# Shaping a nanobody against the phosphocarrier protein HPr

A methionine projects from a helix of HPr, and the starting nanobody gathers side chains from its framework and two of its loops around it.

Target sequence: MLERELTVSNRLGLHARATAKLVQTLAPFRCNVTMAAKGREINAKSIMGVMLLAAGQGTPVTVRINGEDEAAAMEAVVGLFERRFDEDS

Starting nanobody: QVQLVESGGGLVQPGGSLRLSCAASRSLASNDVTGWYRQAPGKERESVASHLDEDLAVYADSVKGRFTISRDNAKNTVYLQMNSLKPEDTAVYYCTTLSLGKLVLSWGQGTQVTVSS

The predicted pose of the binder on its target:
């Protein structure tokens, strides 16, 4: 099991487009991925779950990944956050 | 709370098509997230299609190119067009909506889809 705290840095936060990208990025991995923020913990492979976080810019998110491919999945998630979900701001 | 009622399920031959409808009891906001999930016997519930925005839908890999989610705001109805159906698509299909203003997730009762020769 791997755990990291990441900060939402794109201006619009985990809105619809960013959420779609996150879920699509995680879909190929077999591990379980959860995200916790603002008193909620959700399945990060679920569109509805991630949208429920309502995580705006600046929100700290705890990412927990457990499974055979957890290291590759964590690298992908960290990369996506660092690229600000490929958004200009 | 919004009430969701699915319809359009049934028995269909492999290769056939079905259109599922999900009627909402109240107007859905334009930015509400809507979607379809399914659950086959002995399996966990899985996302099939989600409509996140006017031009943004996400599909499970197993249904891409075959299923299309759409939404008719005037009728407060969400649709799932299912083409080229396969036996592995057999499941109970659930409509769901997420109200972003209230952060409330609502589910329908489900409709059975059976794909069998």

The site spans target A16, R17 and A20 on one helix, I47, that methionine (M48), M51 and L52 on another, and nearby R40, S46 and A54. Numbering is sequential along each chain, not by an antibody scheme. Every structure and outcome here is computed, and none is measured. Each variant is compared with the template, the best design so far, and substitutions are always in the binder.

## 1. S50R+L52F+L100S

In CDR2, binder S50 touches target I47, and binder L52 touches A16 and I47. In CDR3, L100 rests on target M51. The variant scores far below the template. No reliable binding pose emerges. A long, charged arginine may suit I47 poorly, but the three effects cannot be separated.

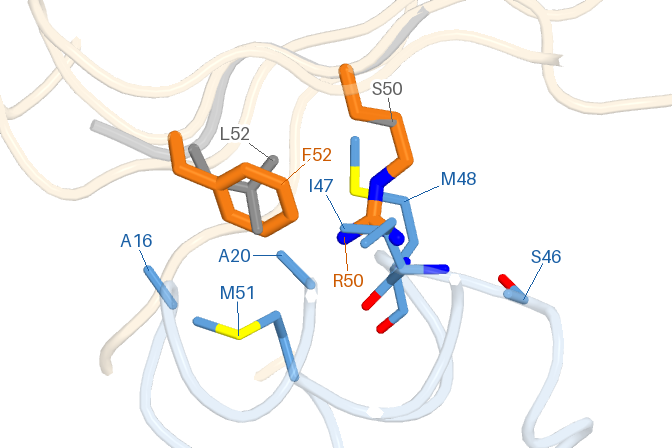
L52F and S50R, overlaid on the template's pose near target A16, I47 and M48, with old side chains gray, new ones orange and target residues blue. Each close-up shows one of several predicted models, with close polar atoms joined by dashes; the text goes by what most predictions agree on, which may be fewer bonds.

## 2. V33P+T34V+L100M

In CDR1, V33 lies against target M48 and M51 while T34 grazes M48; L100 meets M51. This variant is superior by the score and becomes the template, carrying all three substitutions forward.

Each new residue keeps its predecessor's contacts. Framework Y37, already hydrogen-bonded to target S46, gains a bond to the M48 backbone. Binder S50 loosens from I47, and L56 and V58 from A20. Proline may stiffen CDR1, though no single substitution can be credited.

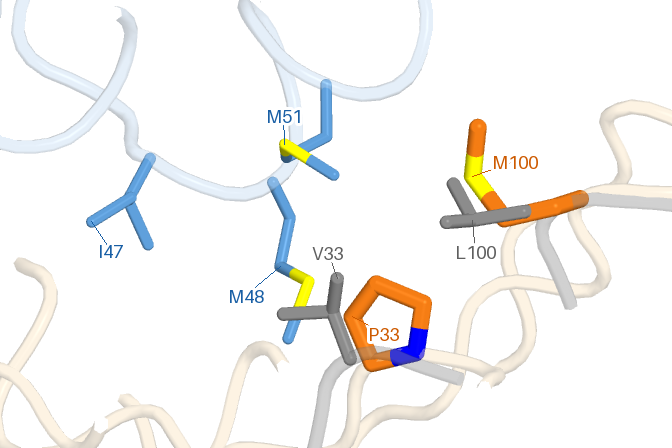
V33P and L100M beside target I47, M48 and M51.

## 3. N31S

N31, in CDR1, makes no lasting contact with HPr. The variant scores about level with the template, which stays. Serine makes none either, so the exchange probably matters little to the interface.

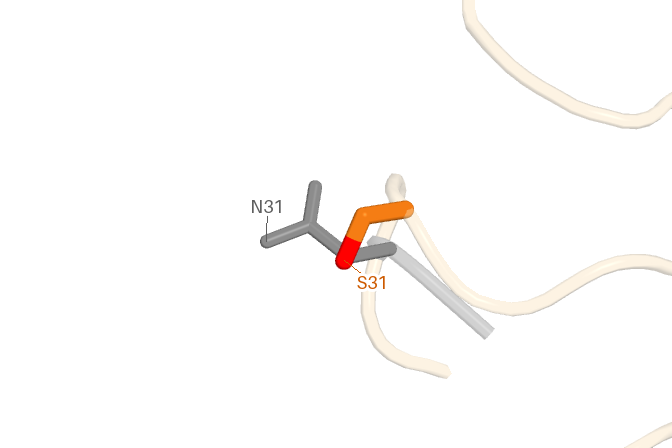
N31S, with no target residue near enough to draw.

## 4. S50T+L52F+L56G

Binder S50 now only brushes target I47 and M48, binder L52 covers A16 and I47, and L56 lies along A16 and R17. The result is inferior by the score.

T50 settles against I47, F52 adds target M51, and V58 regains A20, but G56 has no stable contact. Losing the leucine's cover over A16 and R17 may outweigh those gains, or the larger residues may fit less well.

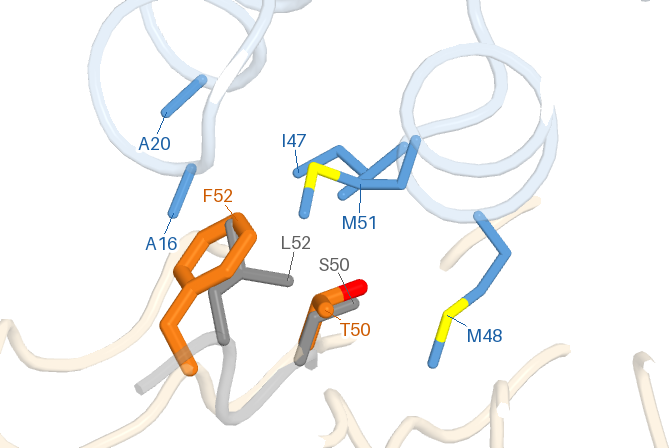
L52F and S50T near target A16, A20, I47 and M51.

## 5. S50T+V58I+L98D

S50 skims target I47 and M48, V58 touches I47, and L98 in CDR3 sits against target M51 and L52. The variant falls far below the template in score. Its placement on HPr is uncertain. Aspartate is the likeliest cause, since burying a charge against nonpolar side chains is costly.

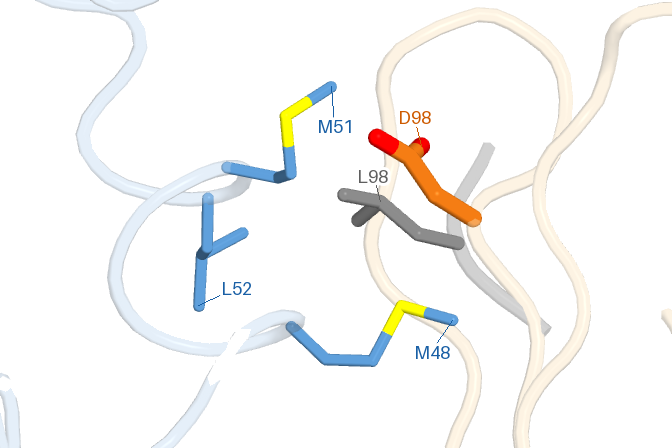
L98D, overlaid on the template's pose beside target M48, M51 and L52.

## 6. P33K

P33 contacts target M48 and M51. The score is essentially unchanged, and the template keeps proline. K33 reaches both methionines, and S50 returns to I47. Lysine's hydrocarbon stem can plausibly supply the packing while its charged tip stays in water.

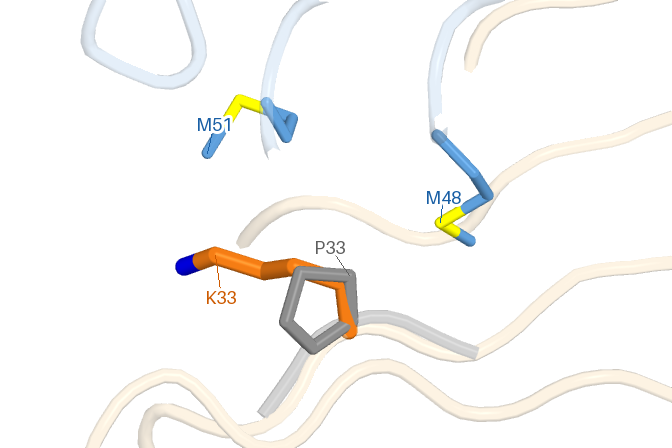
P33K next to target M48 and M51.

## 7. P33H+L56S+L105I

P33 touches target M48 and M51, L56 touches A16 and R17, and L105 in CDR3 flanks M48. By the score, this combination is far inferior. It yields no dependable pose. Serine may leave A16 uncovered, while two changes around M48 may disturb the fit there.

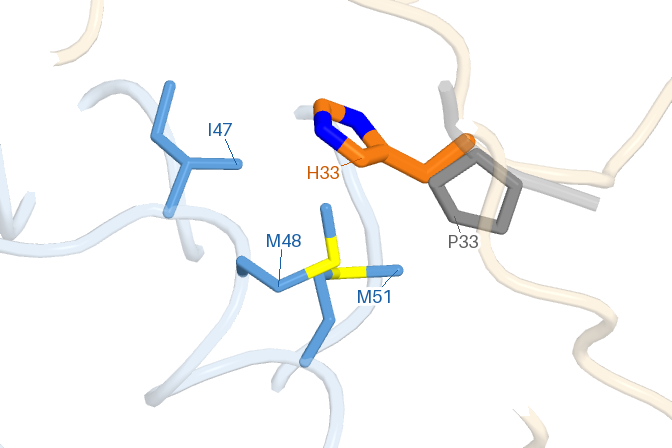
P33H near target I47, M48 and M51.

## 8. L103Y

L103, in CDR3, leans on target A54, and its backbone hydrogen-bonds to R40. Tyrosine scores below the template.

Y103 keeps A54 and adds target L52, while S50 and V58 pick up I47 and A20, but the R40 bond disappears. The ring may shift the loop, and the extra contacts do not compensate.

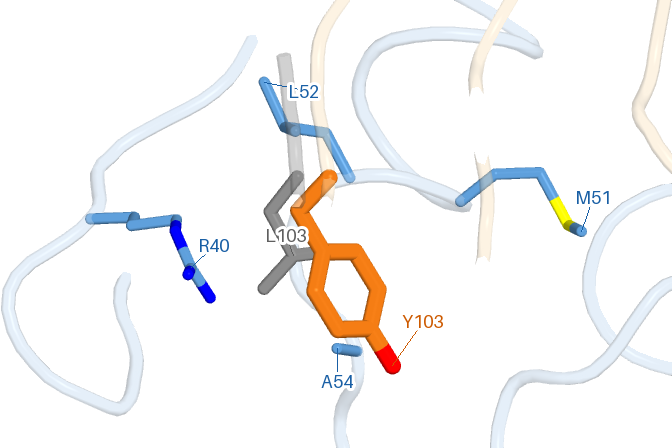
L103Y among target R40, M51, L52 and A54.

## 9. P33L+L56W+T96L

P33 meets both target methionines, L56 meets A16 and R17, and T96 in CDR3 abuts M48. This variant scores well below the template, a large drop. No pose is trustworthy. All three replacements are larger, so crowding is a reasonable guess even though they are hydrophobic.

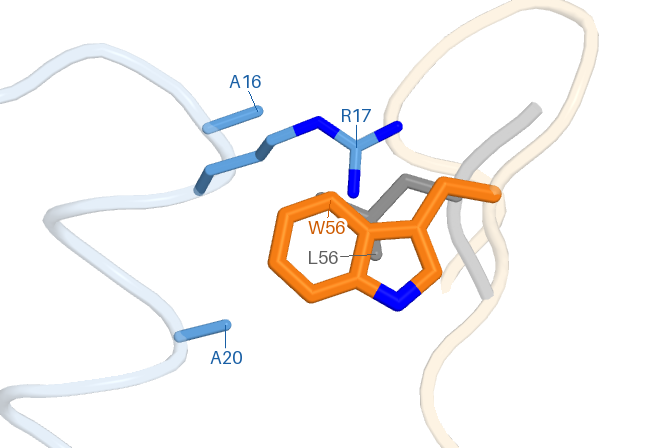
L56W beside target A16, R17 and A20.

## 10. D53I+L103W+L105M

D53 in CDR2 grazes target A16, L103 engages R40 and A54, and L105 touches M48. The design is greatly inferior by the score.

I53 brushes R17 and M105 retains M48. S50 gains I47, V58 gains A20, and L56 trades A16 for A20. W103, like tyrosine, reaches target L52 and A54 but loses the R40 bond. That parallel suggests a ring is unwelcome here, although the other substitutions may contribute.

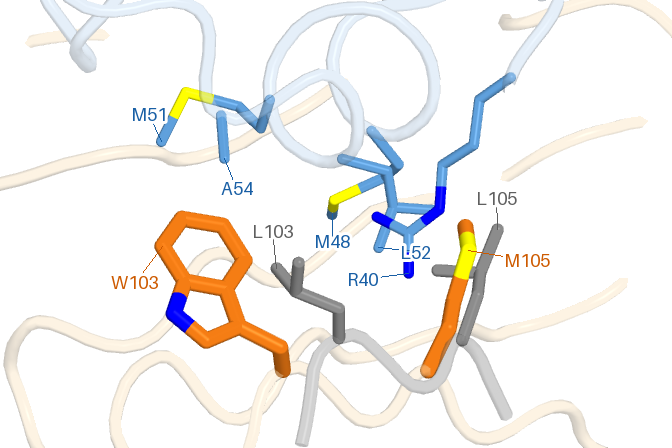
L103W and L105M near target R40, M48, L52 and A54.

## 11. S50I+T96Y+L103W

S50 lightly touches target I47 and M48, T96 adjoins M48, and L103 contacts R40 and A54. The score lands far below the template's. The nanobody has no well-defined position. Tryptophan is again suspect, and enlarging two residues beside M48 may leave that methionine too little room.

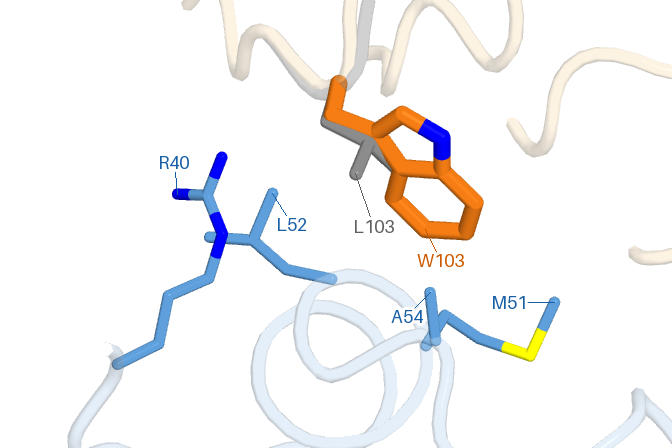
L103W, overlaid on the template's pose by target R40, L52 and A54.

## 12. L98P

L98 lies across target M51 and L52. Proline proves far inferior by the score.

P98 touches M48 instead, and L103 loses A54, although L105 gains target L52 and S50 gains I47. Proline's short reach and restricted backbone probably rearrange CDR3. This single substitution gives direct support for keeping leucine here.

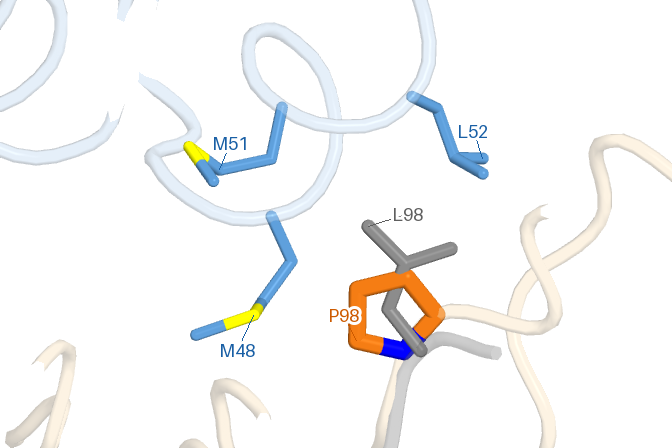
L98P beside target M48, M51 and L52.

## 13. L52I+L56W+L103F

Binder L52 spans target A16 and I47, L56 spans A16 and R17, and L103 meets R40 and A54. Together the substitutions score far below the template. No convincing pose results. Rings at opposite ends of the site may both fit badly, and isoleucine's own effect is unknown.

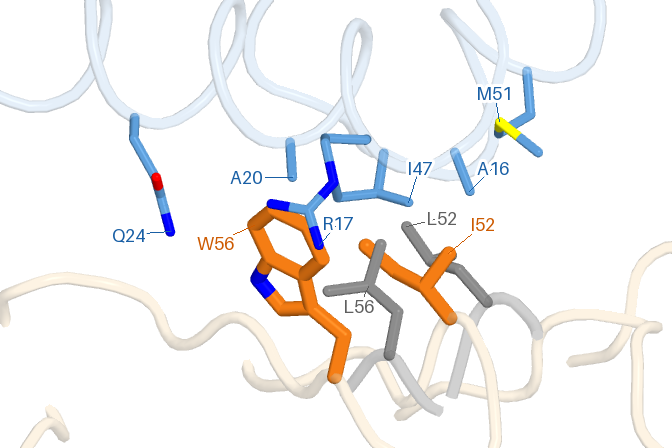
L56W and L52I near target A16, R17, A20 and I47.

## 14. G35H+L98N+L103P

G35 in CDR1 just reaches target M48, L98 covers target M51 and L52, and L103 contacts R40 and A54. The variant is inferior by a wide margin in score. Its pose is unresolved. Histidine may crowd M48, asparagine brings a polar group to a greasy patch, and proline may distort CDR3.

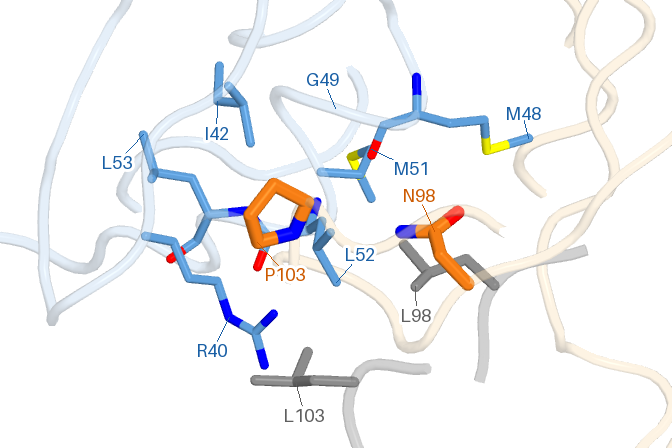
L103P and L98N, overlaid on the template's pose near target R40, M51 and L52.

## 15. E54P

E54, in CDR2, has no persistent contact with HPr. The variant scores above the template and replaces it. P54 also stays clear of the target, so its contacts do not explain the gain. Proline may steady the loop between binder L52 and L56, or removing the charge may help.

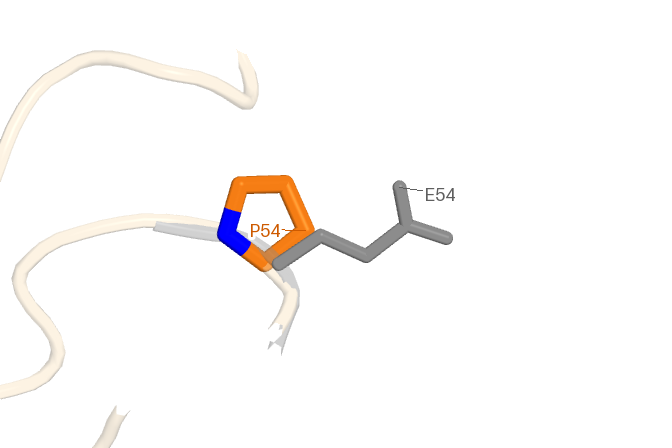
E54P, with no target residue within drawing range.

## 16. T96D+L98F+L103V

T96 touches target M48, L98 touches target M51 and L52, and L103 now contacts only A54. By the score, the variant is far inferior. It cannot be placed reliably. A charge beside M48 is a plausible cause, as is reshaping the two leucine contacts.

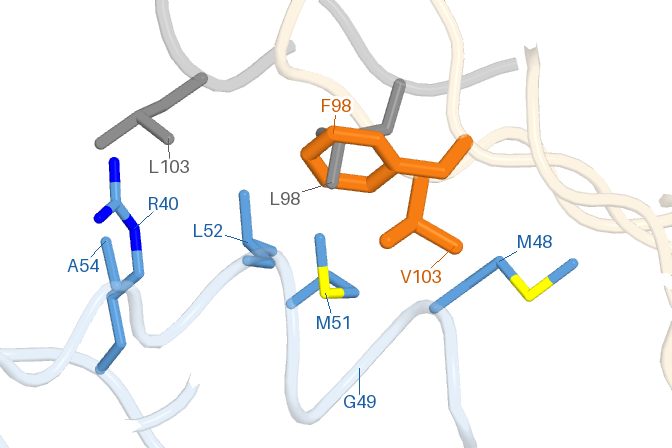
L98F and L103V near target M48, M51, L52 and A54.

## What HPr asks of a binder

The best design is variant 15, carrying V33P+T34V+E54P+L100M. It scores far above the start, and its predicted interface is moderately confident.

Final nanobody: QVQLVESGGGLVQPGGSLRLSCAASRSLASNDPVGWYRQAPGKERESVASHLDPDLAVYADSVKGRFTISRDNAKNTVYLQMNSLKPEDTAVYYCTTLSMGKLVLSWGQGTQVTVSS

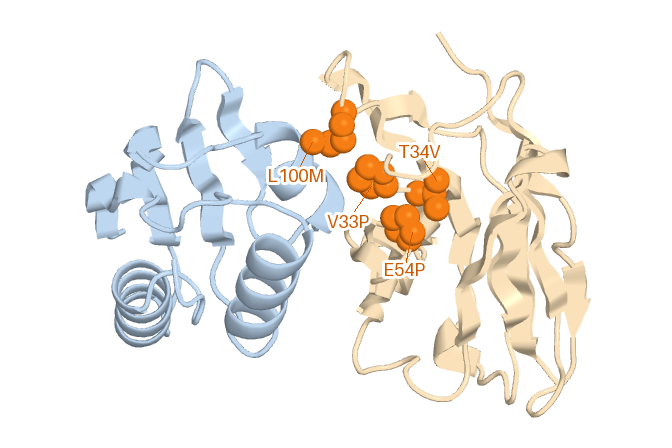
The final complex, with HPr pale blue, the nanobody pale orange and side chains that differ from the start as orange spheres.

The predictions favor a snug, largely nonpolar surround for target M48, formed by binder P33, Y37, T96 and L105. Y37 also hydrogen-bonds to target S46 and the backbone of I47 and M48, though it was never varied. Position 33 accepts lysine about as well as proline.

On either side, the predictions favor medium-sized aliphatic residues. Binder L52, L56 and V58 cover target A16, R17 and I47, while L98 covers target M51 and L52 and L103 meets A54. Outside the contact surface, proline is favored at binder position 54.

The clearest things to avoid are proline at 98 and tyrosine at 103, each tested alone. Combined substitutions also caution, less decisively, against other rings at 103, polar residues at 98, much smaller or larger residues at 56, and added bulk or buried charge at 50 and 96.